# A nanobody against a Bosea HicB antitoxin

The target is a HicB family antitoxin from a type II toxin-antitoxin system of an unclassified Bosea, possibly just one domain of it. The site spans several strands, nearby loops and an acidic helical stretch.

Target sequence: MPRVIALIHQSAGVFGISFPDFPGCLCSADSLDETLRRGTRALTRHVAAMVADGLAIPAPRPLAALRTAPDFAEDIAEAVRIVAVDLPVPEPRPFAPAGAARIGLGWH

Starting nanobody: QLQLVESGGGLVQAGGSMRLSCAASRNFFIKSMGWHRQAPGKQRELVAKIKGTTTNYADSVKGRFTISRDNTKNTVYLQMNSLKVEDTAVYYCAARVWAFPPDYWGQGTQVTVSS

Here is the predicted structure of the unmutated complex.
Amino acid sequence: MPRVIALIHQSAGVFGISFPDFPGCLCSADSLDETLRRGTRALTRHVAAMVADGLAIPAPRPLAALRTAPDFAEDIAEAVRIVAVDLPVPEPRPFAPAGAARIGLGWH
Amino acid sequence: QLQLVESGGGLVQAGGSMRLSCAASRNFFIKSMGWHRQAPGKQRELVAKIKGTTTNYADSVKGRFTISRDNTKNTVYLQMNSLKVEDTAVYYCAARVWAFPPDYWGQGTQVTVSS
């Protein structure tokens, strides 16, 4: 099962979670545990929306690869927690736009 | 989706003061917020940025402008003092959540300094 790296940051009593391989998938909460729960749900919704739009799901990069990418070095260094989350699988039901059969991850 | 709304612009006489505000539409963790400006016929330039407690200013505004941030409202302010005609521009709020693009931008607010 592929694992997605999540970064959790804290400032002024607010926690934020982000996913370097899924830009725009973001959540915030008042505690680390709630931020992780909301972030996991947000990732599931984000992936489901990508599948519904017919977008390819990116292969998640491992932490070692992210550490060598210049874009993420500061964020990794500043994270209060780094976690790996299972890449969610989409529902088997079709997400077809009007009038088209959906081709995706194991449709019936 | 993070959205930014500027307010507080307008007309002011040289030597005067004005405060700009920028509010995020949602309560997010935002790594840094800042202000850029674009005068007619010129390129957009950074004016001020705040990341945590660290502030950065363009040389042309140091000592005159102050950036501050209210994380409880997810709002950034630009206090502009000793305004000059050269400060006339459209001022844009910008936010960066993490290292990844894109930056989020407001629609801009006009500031006009008359002599």

Numbering runs sequentially along each chain and follows no antibody scheme. All structures and binding outcomes here are a model's estimates, not measurements.

At the start, the binder's F28 and F29 in CDR1 lie against the target's strands and an adjoining loop. Binder K31 (CDR1) and K51 (CDR2) face the acidic helix, while CDR3 residues 97 to 100 touch strand, loop and helix. Each trial alters the working design, meaning the best binder so far, and is compared with it.

## Trial 1: F29V

Claim: the F29V variant and the starting design bind about equally. True or false?

Prediction: False; the variant is predicted to bind better and becomes the working design. Phenylalanine touches target H9, S11 and G16, with a backbone hydrogen bond to target S28. Valine gives up S11 and that bond but adds target Q10, V14 and F15, suggesting that a compact, branched side chain fits these strands better. Elsewhere, binder A99 gains target P20, while binder K51 settles against target E74 and loses its salt bridge to E78.

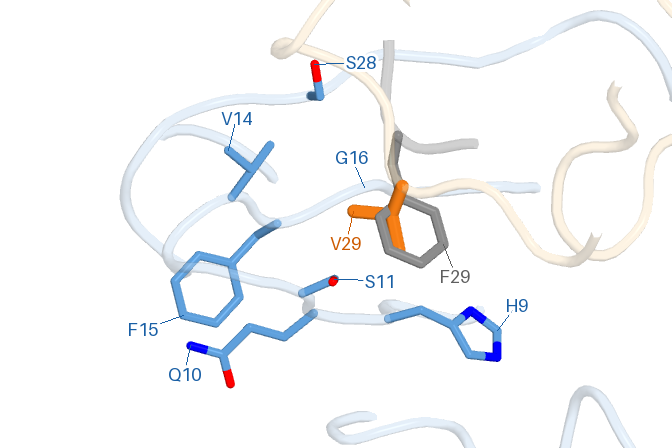
F29V beside target H9, V14, F15 and G16, with the old side chain gray, the new one orange and target residues blue. These views use one predicted model apiece and draw its polar contacts as dashes; the description keeps to bonds found in a majority of the models.

## Trial 2: R26L, N27L, W98L

Do R26L, N27L and W98L improve binding, or are they a liability?

Prediction: They are a large predicted liability. Binder R26 has no lasting contact, but the N27 backbone bonds to target S28. Binder W98 rests against target H9, E74, D75 and E78, its backbone bonding to S18. The variant cannot be placed reliably, and no single substitution can be blamed.

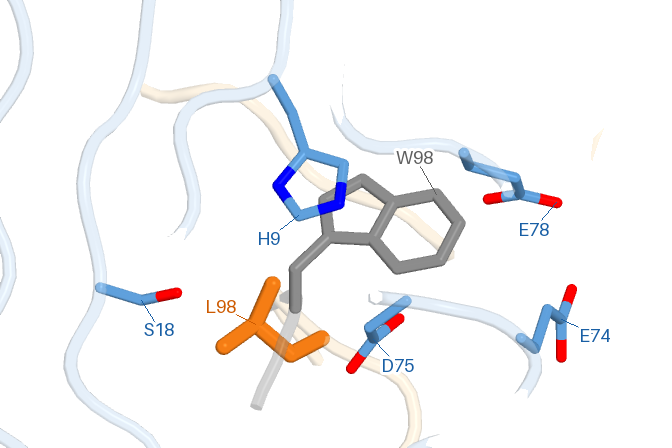
W98L with target H9, S18, E74, D75 and E78.

## Trial 3: V29F, A99S, P101T

Would you tell me whether V29F, A99S and P101T make binding tighter or looser?

Prediction: Looser, as modelled. Binder position 29 loses target V14 and F15, and position 99 loses target P20 and F72 while still bonding to D75. Binder T101 gains a hold on target P23 and L26. The lost nonpolar contacts may outweigh that gain, though the effects are entangled.

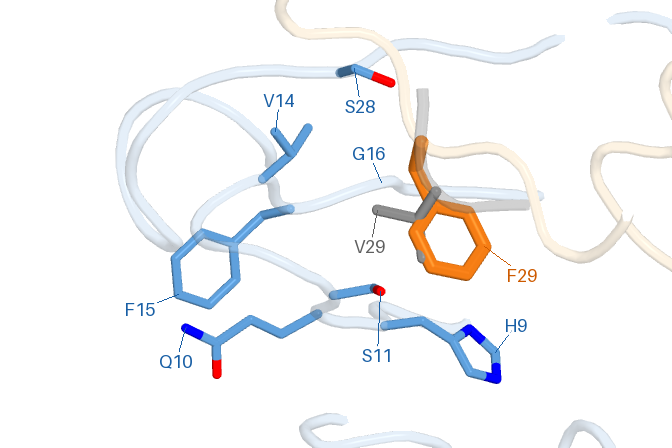
V29F with target H9, V14, F15 and S28.

## Trial 4: W98Q

Should W98Q be considered a gain-of-binding variant?

Prediction: No, it is expected to lose binding. Tryptophan spans target H9 and the acidic helix, whereas glutamine leaves the binder's placement uncertain. A flexible polar side chain probably cannot replace that broad ring.

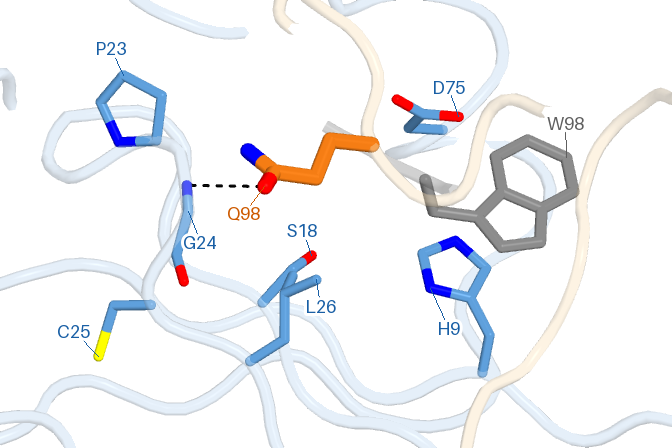
W98Q with target H9, S18, P23, L26 and D75.

## Trial 5: F28L

Claim: the F28L variant and the working design bind about equally. True or false?

Prediction: False; computed binding is better, and F28L is carried forward. Phenylalanine only grazes target S28 in this design, whereas leucine lies against target L26 and C27. The smaller hydrophobic side chain may settle there more easily.

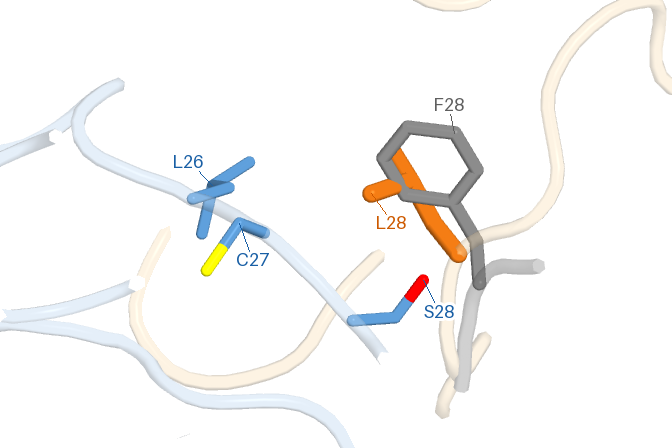
F28L with target L26, C27 and S28.

## Trial 6: K31G

Does K31G improve binding, or is it a liability?

Prediction: It is a severe liability in the model. Lysine forms salt bridges with target E74 and D75, and with glycine no dependable complex emerges. Losing the positive charge is a likely cause, perhaps compounded by a floppier loop.

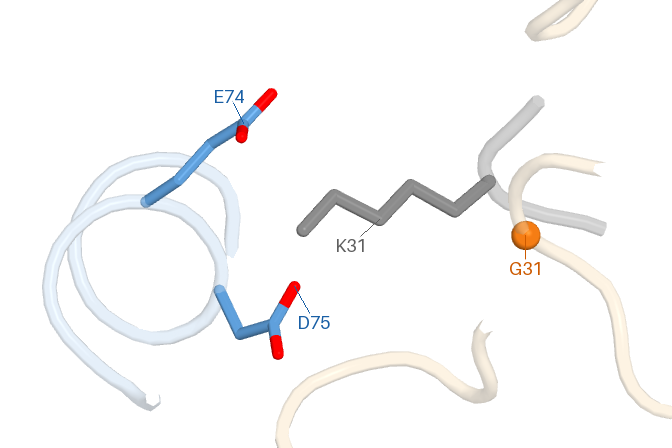
K31G with target E74 and D75.

## Trial 7: W98S

Could you say whether the W98S variant binds more tightly or more loosely than the working design?

Prediction: Far more loosely, as computed. The bound arrangement becomes uncertain, presumably because serine is much too small to cover target H9, E74, D75 and E78 as tryptophan does.

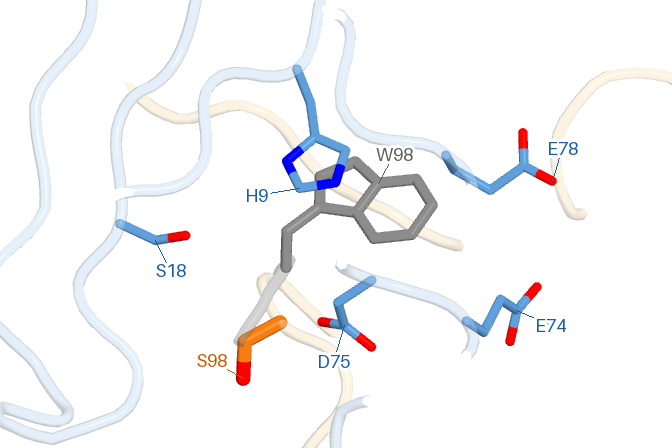
W98S, laid onto the earlier design's pose, with target H9, E74, D75 and E78.

## Trial 8: A99S, P102D

Should A99S with P102D be considered a gain-of-binding variant?

Prediction: Yes, it gains predicted binding, and both substitutions join the working design. Like alanine, serine touches target P20 and bonds through its backbone to D75. It gives up target F72 but adds a hydrogen bond to target S18, while binder W98 loses target E74. Binder position 102 has no stable contact before or after. The new bond is a plausible cause, but the trial does not isolate it.

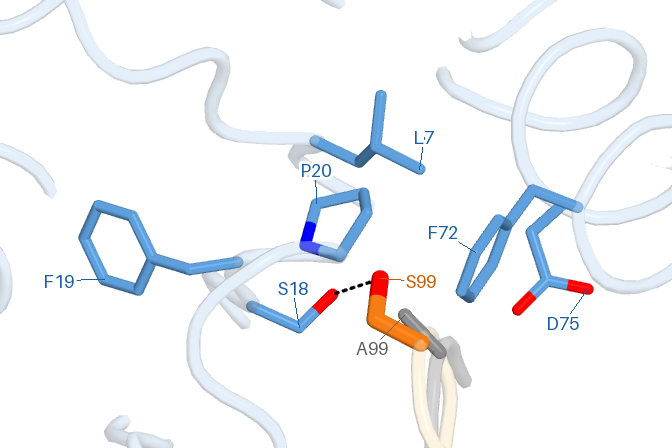
A99S with target S18, P20, F72 and D75.

## Trial 9: V29G

Claim: the V29G variant and the working design bind about equally. True or false?

Prediction: False; the variant is predicted to bind worse. Valine's contacts with target H9, V14, F15 and G16 disappear, suggesting that this patch needs a side chain to fill it.

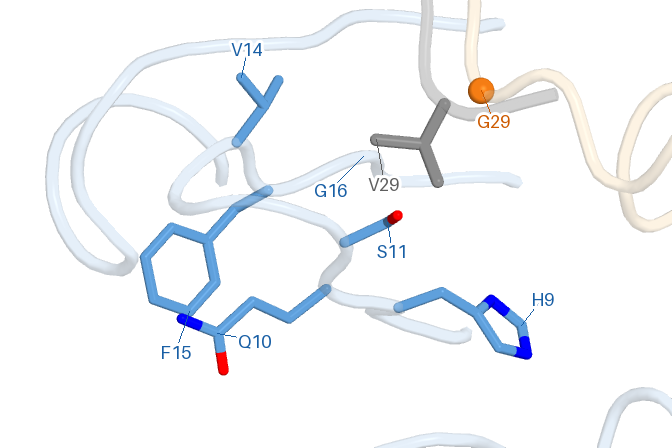
V29G with target H9, V14, F15 and G16.

## Trial 10: V29F

Does V29F alone improve binding, or is it a liability?

Prediction: It is a modelled liability. Phenylalanine reaches target Q10 and S11 but loses F15, and binder N27 loses its backbone bond to target S28. The bulkier ring may nudge CDR1 out of position.

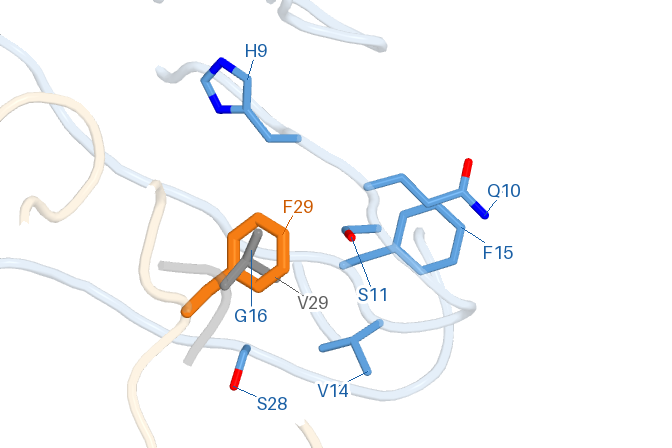
V29F with target Q10, S11, F15 and S28.

## Trial 11: L28F, V29F, S99A

Would you tell me whether L28F, V29F and S99A tighten or loosen binding?

Prediction: They are expected to loosen it greatly. Binder position 28 loses target C27, position 29 again loses target F15, and position 99 trades its hydrogen bond to target S18 for contact with F72. The drop exceeds that of V29F alone, so at least one of the other substitutions probably contributes.

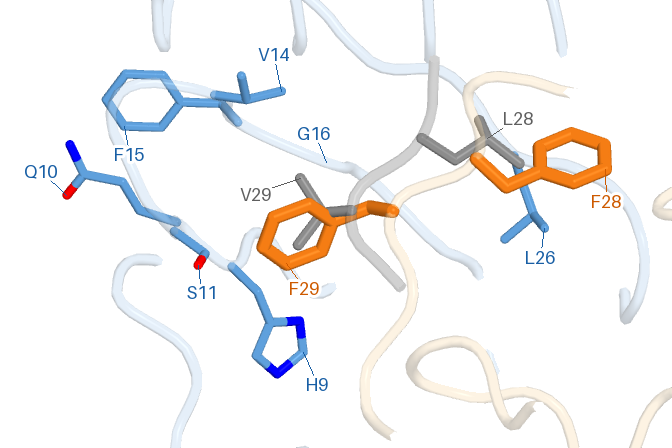
V29F and L28F with target H9, V14, F15 and L26.

## Trial 12: R26K, K31S

Should R26K with K31S be considered a gain-of-binding variant?

Prediction: No, computed binding falls sharply. Binder position 26 loses only a glancing touch on target L26, but position 31 loses its salt bridges to target E74 and D75. Binder K51 also lets go of target E78. Binder R96 now pairs with D75, apparently without making up for the lost charge pairing.

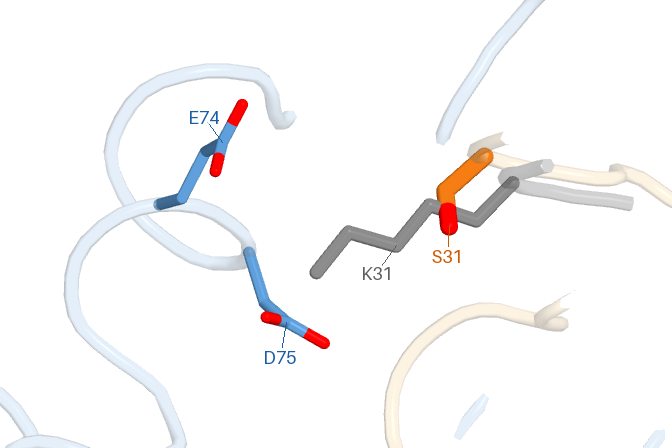
K31S with target E74 and D75.

## Trial 13: L28F, S32T, D103L

Claim: the variant with L28F, S32T and D103L binds about as well as the working design. True or false?

Prediction: False; it is predicted to bind better, and all three substitutions are kept. Binder position 28 retains target L26 but loses C27, and positions 32 and 103 make no lasting contact before or after. Binder K51 gains packing against target E74, but the contacts do not clearly explain the improvement.

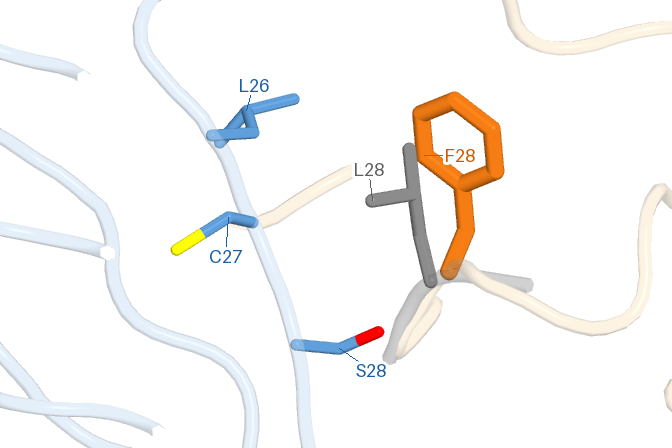
L28F with target L26, C27 and S28.

## Trial 14: K51H, W98T

Do K51H and W98T improve binding, or are they a liability?

Prediction: They are a major predicted liability. Binder K51 pairs with target E74 and E78, and W98 covers target H9, D75 and E78, whereas the variant has no trustworthy placement. Histidine is mostly uncharged and threonine is small, so either could be responsible.

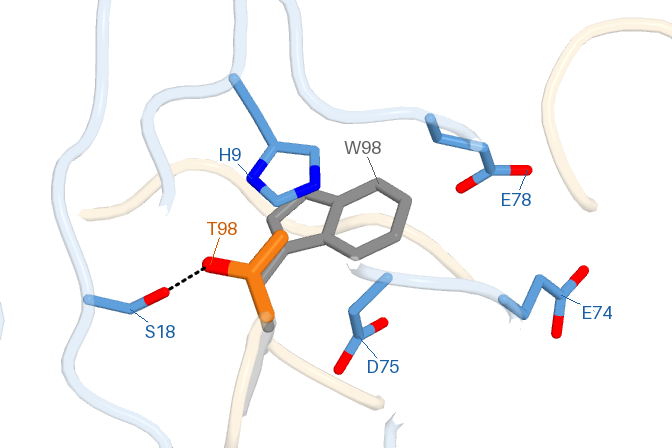
W98T with target H9, D75 and E78.

## Trial 15: S99D

Could you say whether the S99D variant binds more tightly or more loosely than the working design?

Prediction: Much more loosely, in the model. Aspartate keeps serine's hydrogen bonds and even adds contact with target L7 and F72, but it puts a negative charge beside target D75. Repulsion probably outweighs the extra contact. Binder V97 also loses target L26.

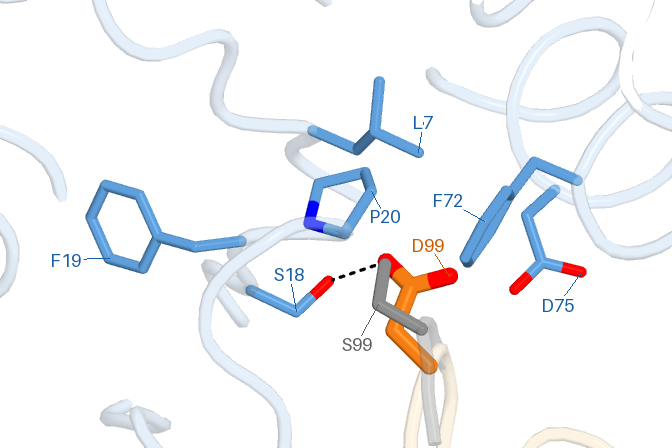
S99D with target L7, S18, F72 and D75.

## Trial 16: K31H, W98F, S99L

Should K31H with W98F and S99L be considered a gain-of-binding variant?

Prediction: No, a large loss is expected, and the complex cannot be modelled with confidence. The substitutions replace the lysine that pairs with target E74 and D75, shrink the ring against target H9 and remove the hydroxyl facing target S18. Their separate costs are unknown.

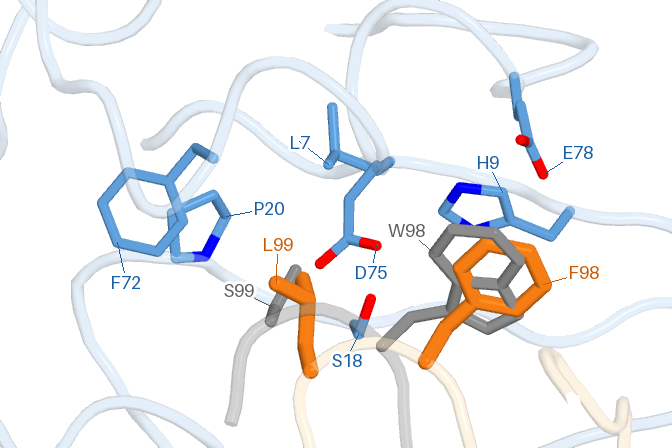
S99L and W98F with target H9, S18, P20 and D75.

## Trial 17: V29F, S99A

Claim: the variant with V29F and S99A binds about as well as the working design. True or false?

Prediction: False; predicted binding is far worse. Where valine nestles against target H9, V14, F15 and G16, phenylalanine merely brushes target G16 and S28. Alanine regains target F72 but loses the bond to S18, and binder K51 loses its packing against target E74. Both substitutions may contribute.

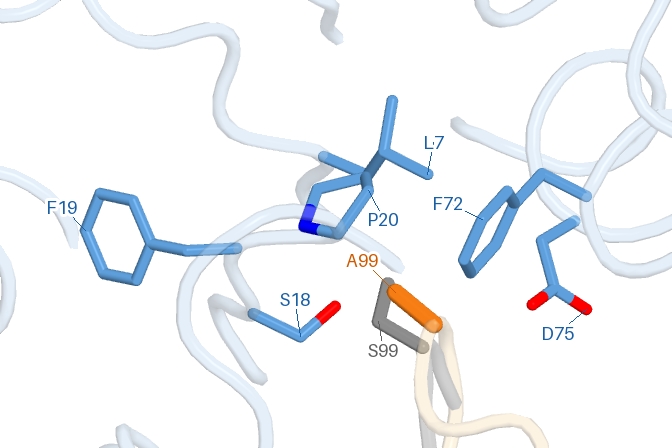
S99A with target S18, P20, F72 and D75.

## The final design

The best design overall comes from trial 13 and is predicted to bind far better than the start, with a confidently modelled interface. It carries F29V, S32T, A99S, P102D and D103L.

Final sequence: QLQLVESGGGLVQAGGSMRLSCAASRNFVIKTMGWHRQAPGKQRELVAKIKGTTTNYADSVKGRFTISRDNTKNTVYLQMNSLKVEDTAVYYCAARVWSFPDLYWGQGTQVTVSS

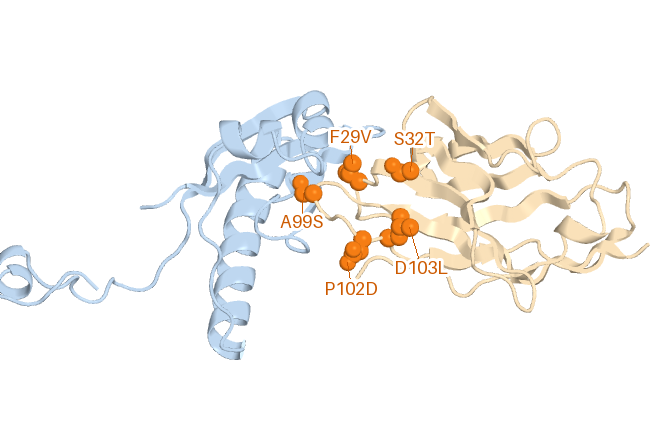
The whole final complex, with the target pale blue, the binder pale orange and side chains that differ from the start as orange spheres.

## What does this target want from a binder?

The predictions favor positive charge facing target E74, D75 and E78, supplied by binder K31 and K51, though only K31 is tested alone. They also favor tryptophan at binder position 98, spanning target H9 and the helix. Every variant that replaces it fares worse.

At binder position 29, valine suits the target strands better than glycine or phenylalanine. Position 28 accepts leucine or phenylalanine against target L26. At position 99, the best designs have a small, neutral serine that bonds to target S18, although its benefit is never isolated. Binder N27, V97 and F100 complete the interface at target S28, L26 and P23, respectively. Binder T32, D102 and L103 have no demonstrated individual role.

The predictions argue against removing the lysines, shrinking W98, emptying or overfilling position 29, and placing an acid at position 99 beside target D75.